# A nanobody against enamine/imine deaminase

The surface of enamine/imine deaminase considered here is largely helical, mixing charged side chains with small and bulky nonpolar ones, and bordered by loops.

Target sequence: MKIERHHSQPRLSASVGYGDLIFLSGQTPVSSDDDIRQQTREVLAKIDALLAEAGSDNRHILSAQVWLKTMARDFAGFNEVWVAWMPEGHSPARAAVQAEMARPDILVEVMVTAVRS

Starting nanobody: EVQLVESGGGVVQPGGSLRLSCAASGFTSGPYAVYWYRQAAGIERELIASISASGATYYVDSVKGRFTISRDNSENTMYLQMNSLRAEDTGLYYCAAIYRIISGRRVSFEKYWGQGTLVTVSS

This is the structural model for those sequences.
């Protein structure tokens, strides 16, 4: 099987394919607004776009890692947006944890692994 | 240069309809997500509708069933159809969109904003 790398930079590729498996780099918001719901929608929109380019979608996510800057404040708002986005019966294996983010304005980062649809 | 320009705002009576347009120019690809925001006087701008590249939509409860977001990829234009307008819908309406920007080997996602179009609902 061949490793396919898309949108590669020195530090990372936006997606990496191996057979039917698709690995996305962690996605962060576009805006700096202090609004977890808006930031989550932006992150999920980027994930939608990258999955579609790789021949997949949010029905075919196998695993998701979620990092939140402030778990106590933002977990409920993140989950509201996540659940609304996730098709019924297609939720992935998921972990969500608090972490120090790369920049102080980042409230959420999500990294997914999916399978081609 | 790249820009988003809203149009279609105006004065309308309660119960009326308006169709807002958001025209994109200067971009080399279509948007990954499109958003409509509303800003009433004295209030922070709020997201009211969005549509992803895959066509998935979101609406805030106050507009669900009355507003419809759509996009025409062939014309780089995004729309908000607003029906059954109410006085509380009065405000400045902004479109925003996320575009993938490729510069050499770098790929980034950037959010762009229009300047807004005014909607006034009054009897």
């Amino acid at each position: 099987m061949k490793i396919e790398r898309h949108h590669s930079q020195p530090r990372l590729s936006a997606s990496v394919g191996y057979g039917d498996l698709i690995f996305l780099s962690g996605q962060t918001p576009v805006s700096s607004d202090d609004d977890i719901r808006q930031q989550t929608r932006e992150v999920l929109a980027k994930i939608d776009a990258l999955l579609a380019e790789a021949g997949s979608d949010n029905r075919h996510i196998l695993s998701a890692q979620v990092w939140l800057k402030t778990m106590a404040r933002d977990f409920a708002g993140f989950n509201e947006v996540w659940v609304a986005w996730m098709p019924e019966g297609h939720s992935p294996a998921r972990a969500a944890v608090q972490a120090e983010m790369a920049r102080p304005d980042i409230l959420v980062e999500v990294m997914v692994t999916a399978v081609r649809s | 240069e790249v820009q988003l320009v809203e149009s279609g705002g105006g004065v309308v009576q309660p119960g009326g309809s308006l169709r807002l347009s958001c025209a994109a120019s200067g971009f080399t690809s279509g948007p990954y997500a499109v958003y409509w925001y509303r800003q009433a006087a004295g209030i922070e701008r709020e997201l009211i509708a969005s549509i992803s590249a895959s066509g998935a939509t979101y609406y805030v409860d106050s507009v669900k069933g009355r507003f419809t977001i759509s996009r025409d990829n062939s014309e780089n234009t995004m729309y908000l159809q607003m029906n059954s307008l109410r006085a509380e819908d009065t405000g400045l309406y902004y479109c925003a969109a996320i575009y993938r920007i490729i510069s050499g080997r770098r790929v980034s996602f950037e959010k762009y904003w229009g300047q807004g179009t005014l909607v006034t609902v009054s009897s």

Every structure and outcome below reflects a computed picture of the interface rather than an experiment. Numbering is sequential along each chain, not an antibody scheme. Each trial is compared with the working design, the best so far. Initially this is the starting nanobody, which has no reliable placement on the target.

## Trial 1: p.Arg106Lys

What happens when lysine replaces arginine in CDR3?

Prediction: The variant ranks about the same and is set aside. Lys106 preserves the positive charge but makes no consistent contact with the target.

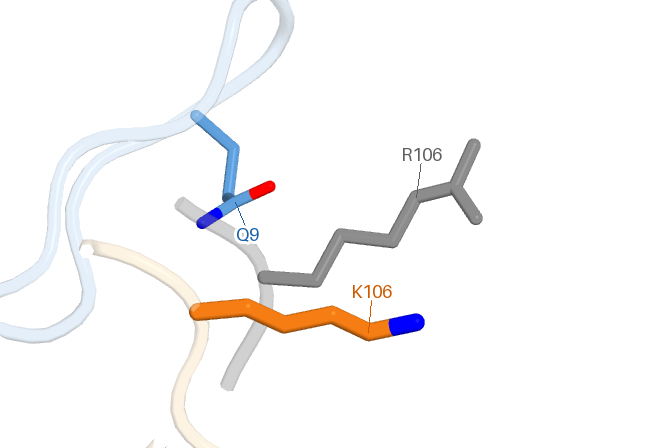
The p.Arg106Lys site, with the old side chain gray, the new one orange and target Gln9 blue. Each close-up shows one of several predicted models, with close polar atoms joined by dashes; the description keeps to bonds found in a majority of the models.

## Trial 2: p.Ser54Asp and p.Arg105Lys

How does an added negative charge in CDR2 fare alongside a conservative CDR3 substitution?

Prediction: The pair ranks worse and is dropped. Neither design is placed reliably, so contacts cannot explain the decline.

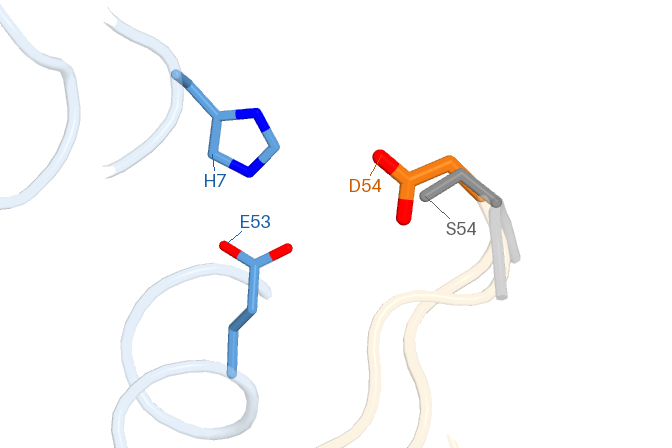
The p.Ser54Asp site with target His7 and Glu53, the old binder overlaid on the new pose.

## Trial 3: p.Tyr58Ala

Does removing an aromatic ring from CDR2 matter?

Prediction: The ranking hardly moves. Placement is uncertain with or without the ring, and Tyr58 stays.

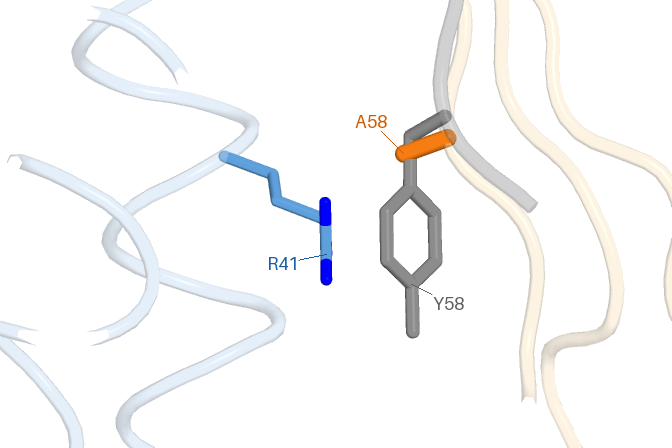
Substitution p.Tyr58Ala with target Arg41.

## Trial 4: p.Tyr35Lys and p.Ser52His

What follows from lysine in CDR1 and histidine in CDR2?

Prediction: This variant ranks worse and is discarded. One position loses a ring and the other gains one, but with the pose unresolved, neither can be singled out.

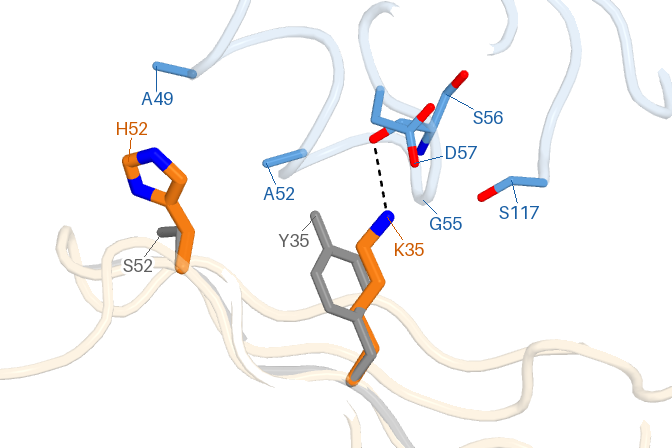
Substitutions p.Tyr35Lys and p.Ser52His with target Ala49, Ala52, Gly55, Ser56, Asp57 and Ser117, the old binder overlaid on the new pose.

## Trial 5: p.Ser52Tyr

How does tyrosine compare with this small CDR2 serine?

Prediction: Tyrosine ranks worse, so Ser52 remains. Both trials that put a ring here fare poorly, which may reflect limited room, though no dependable pose confirms it.

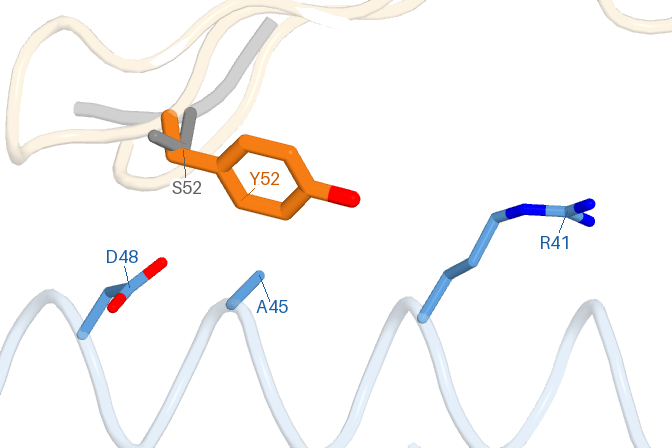
Substitution p.Ser52Tyr with target Arg41, Ala45 and Asp48.

## Trial 6: p.Ser54Gly

What does glycine's backbone freedom do for CDR2?

Prediction: The two designs rank about level. The nanobody's position stays unsettled, and Ser54 is retained.

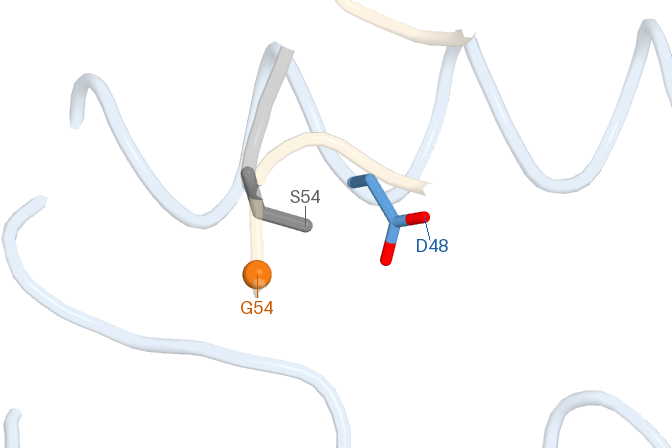
Substitution p.Ser54Gly with target Asp48.

## Trial 7: p.Arg106Glu

What if a CDR3 charge is reversed?

Prediction: The rank is essentially unchanged, and Arg106 stays. Neither charge gives a well-defined complex.

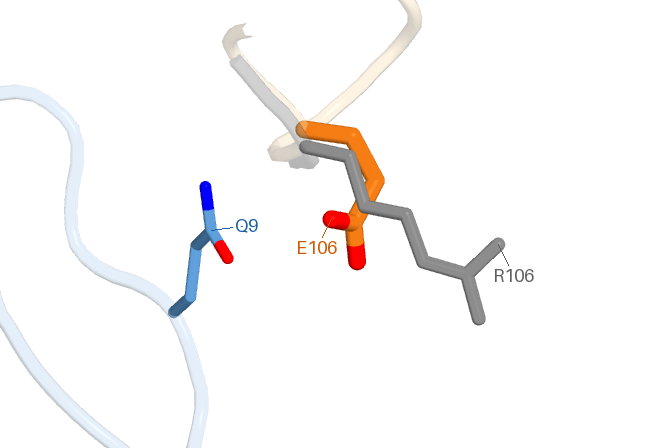
Substitution p.Arg106Glu with target Gln9.

## Trial 8: p.Arg105Lys

How does this CDR3 substitution fare alone?

Prediction: It ranks about the same, still without a clear placement, and is not kept. The decline in trial 2 therefore probably comes from Asp54 or from the combination.

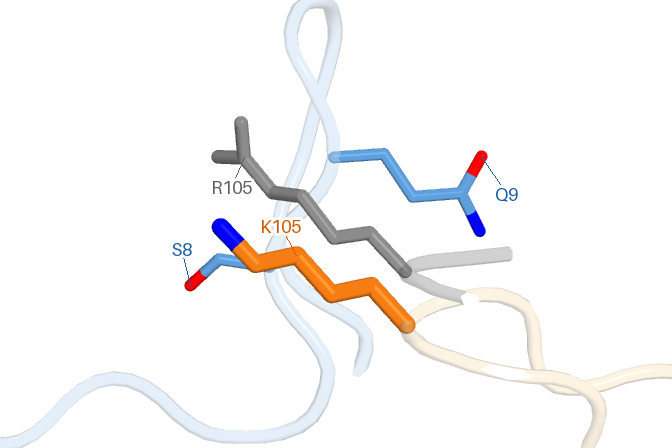
Substitution p.Arg105Lys with target Ser8 and Gln9.

## Trial 9: p.Arg105Ser

What about a short, neutral side chain at the same position?

Prediction: Serine ranks much like arginine, which remains. Ser105 hydrogen-bonds to the backbone of target Ser8, but that bond brings no evident advantage.

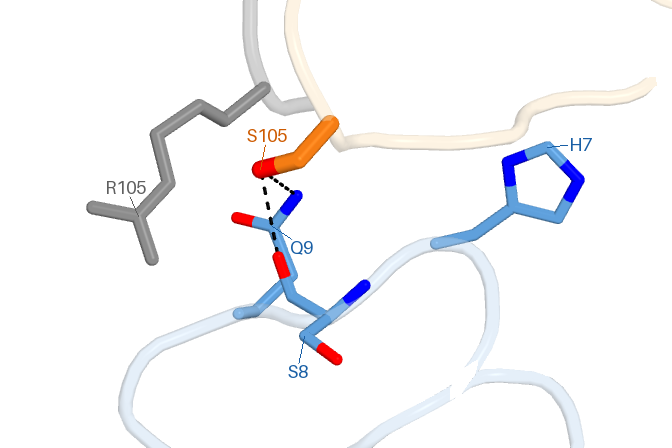
Substitution p.Arg105Ser with target His7, Ser8 and Gln9.

## Trial 10: p.Ala33Leu

What does a larger aliphatic side chain do in CDR1?

Prediction: The variant ranks far better and becomes the working design. Where placement was uncertain, Leu33 now rests against Arg41 and Glu42 on a target helix. Charged side chains also have nonpolar stems, and leucine plausibly covers these where alanine is too short.

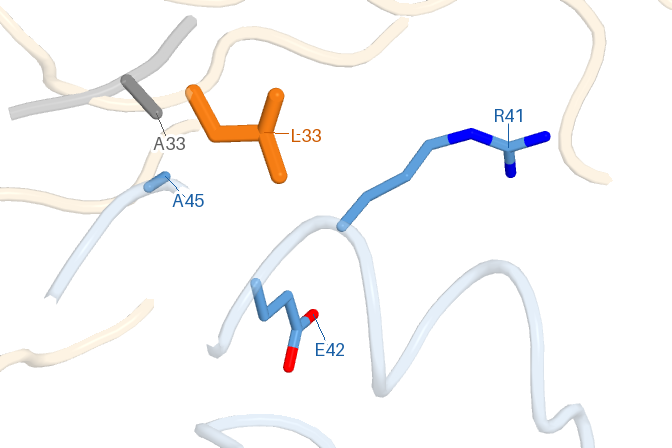
Substitution p.Ala33Leu with target Arg41, Glu42 and Ala45.

## Trial 11: p.Leu33Asp and p.Ile98His

What happens when aliphatic residues in CDR1 and CDR3 turn polar?

Prediction: The result ranks far worse and is rejected. In the working design, Leu33 meets target Arg41 and Glu42, while Ile98 meets Val30 and Glu42. The variant can no longer be placed with confidence. Lost nonpolar contact and repulsion between Asp33 and target Glu42 are plausible causes, but the two substitutions are not tested separately.

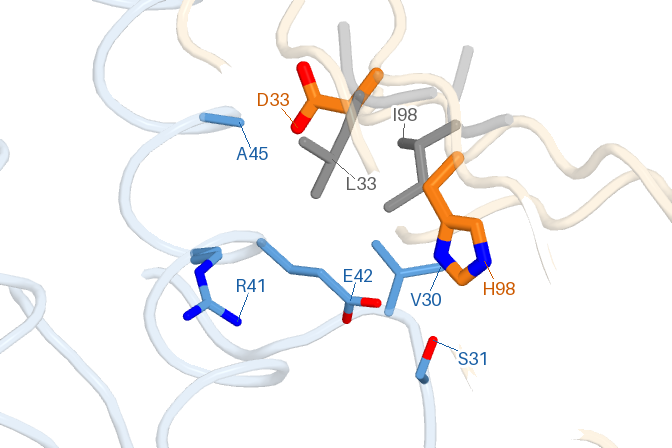
Substitutions p.Leu33Asp and p.Ile98His with target Val30, Ser31, Arg41, Glu42 and Ala45, the variant overlaid on the earlier pose.

## Trial 12: p.Ala56Leu and p.Tyr58Trp

How does CDR2 respond to two larger side chains?

Prediction: Together they rank better, and both are carried forward. Ala56 has no consistent partner, whereas Leu56 reaches target Ala84 and Trp85. Trp58 lies against target Arg41, as tyrosine does. The gain could come from the new hydrophobic contact, the broader ring against arginine, or both.

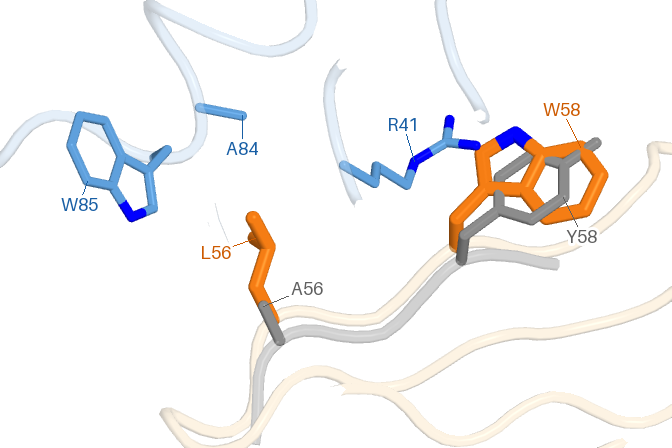
Substitutions p.Ala56Leu and p.Tyr58Trp with target Arg41, Ala84 and Trp85.

## Trial 13: p.Tyr32Ala

What comes of trimming a CDR1 tyrosine to alanine?

Prediction: Alanine ranks better and joins the working design. Tyr32 contacts target Ala49, while Ala32 contacts Ala45, one helical turn away. A methyl group may let the loop sit more comfortably against this helix.

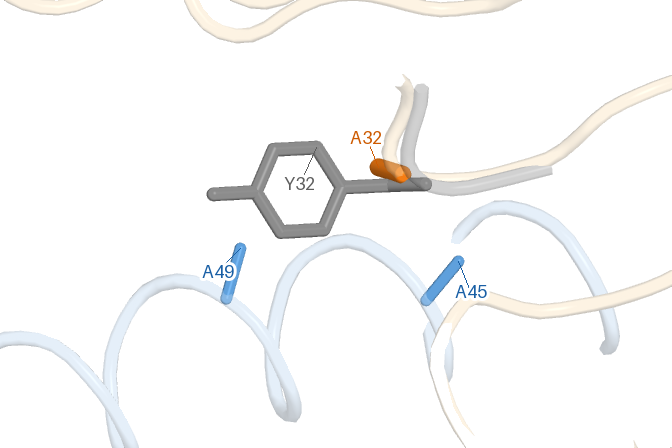
Substitution p.Tyr32Ala with target Ala45 and Ala49.

## Trial 14: p.Ser54Phe

Does a phenyl ring in CDR2 change the ranking?

Prediction: Not appreciably, so Ser54 stays. Serine only grazes target Asp48, and phenylalanine lies more fully against it. A nonpolar ring probably gains little beside a carboxylate.

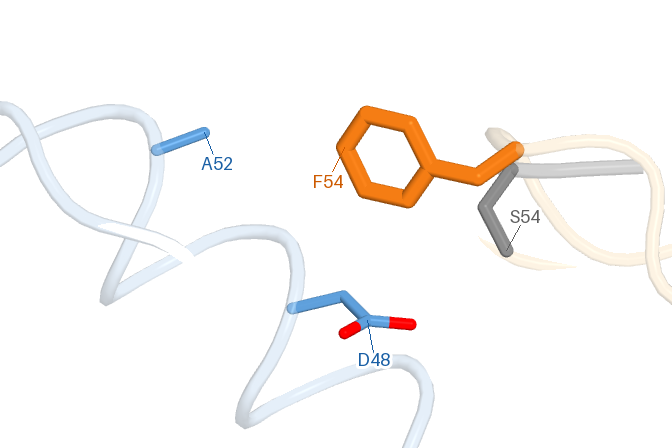
Substitution p.Ser54Phe with target Asp48 and Ala52.

## Trial 15: p.Ile98Leu and p.Phe109Met

What if two hydrophobic CDR3 residues change shape?

Prediction: The design ranks worse, and neither substitution is kept. Leu98 retains isoleucine's contacts with target Val30 and Glu42. Phe109 covers target Lys46, Ala49 and Leu50, but Met109 keeps only Lys46 and adds Val30.

Elsewhere, binder Arg100 gains a hydrogen bond to target His7, while binder Ala32 and Ile102 lose their respective contacts with Ala45 and His7. Poorer coverage of the helix may explain the decline, although neither substitution is isolated.

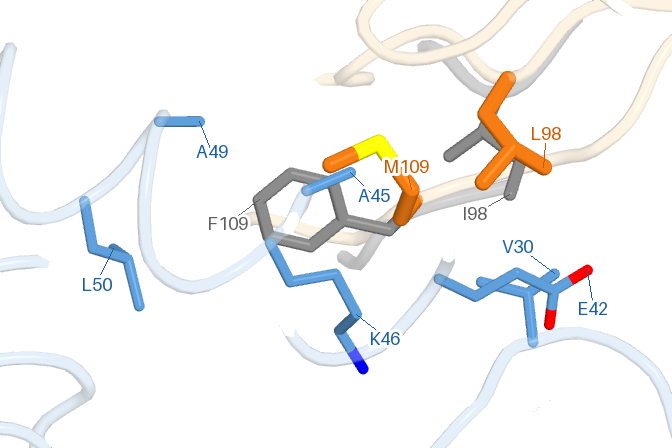
Substitutions p.Ile98Leu and p.Phe109Met with target Val30, Glu42, Ala45, Lys46, Ala49 and Leu50.

## Trial 16: p.Arg106Gly

What happens when this CDR3 side chain is removed entirely?

Prediction: The ranking holds about steady, and Arg106 is retained. Arginine leans on target Gln9, whereas glycine only brushes His7 and Gln9. A new hydrogen bond between the backbones of binder Arg105 and target Ser8 may compensate, or the side chain may simply matter little, as the lysine and glutamate trials also suggest.

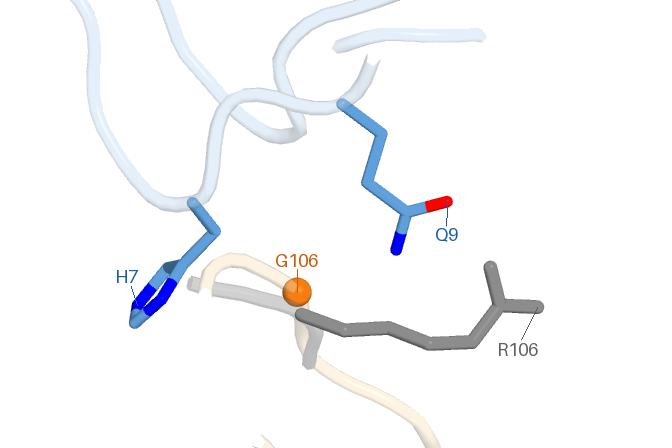
Substitution p.Arg106Gly with target His7 and Gln9.

## The resulting design

The best design, from trial 13, carries p.Tyr32Ala, p.Ala33Leu, p.Ala56Leu and p.Tyr58Trp. It ranks far better than the start, and its interface is predicted with confidence.

Final sequence: EVQLVESGGGVVQPGGSLRLSCAASGFTSGPALVYWYRQAAGIERELIASISASGLTWYVDSVKGRFTISRDNSENTMYLQMNSLRAEDTGLYYCAAIYRIISGRRVSFEKYWGQGTLVTVSS

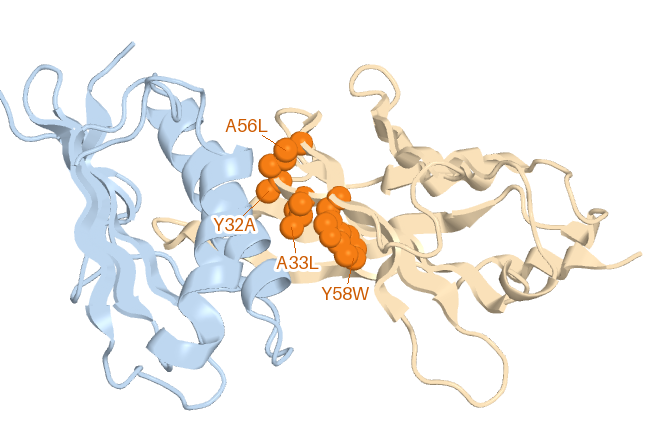
The whole complex, with the target pale blue, the binder pale orange and the substituted side chains as orange spheres.

## What this target wants from a binder

The predictions favor well-fitted nonpolar side chains against the target's helices. The clearest case is leucine at binder position 33, against target Arg41 and Glu42, with a small alanine preferred beside it at 32. In CDR2, Leu56 and Trp58 are favored as a pair, the first meeting target Ala84 and Trp85 and the second Arg41. In CDR3, branched Ile98 covers target Val30 and Glu42, and aromatic Phe109 spans Lys46, Ala49 and Leu50.

Polar contacts complete the modelled interface, though none is tested alone. Binder Tyr35, Tyr37 and Lys111 hydrogen-bond to target Glu42, Gln38 and Ser31 respectively, and binder Arg100 forms a salt bridge with Glu53. Binder Leu47 also rests against target Gln38, and Ile102 and Val107 against His7.

The predictions disfavor pairing Asp33 with His98, or Leu98 with Met109. In the poorly placed starting nanobody, they also disfavor Tyr52, Lys35 with His52, and Asp54 with Lys105. The single substitutions tried at binder positions 54, 105 and 106 make little difference, even when they add a contact.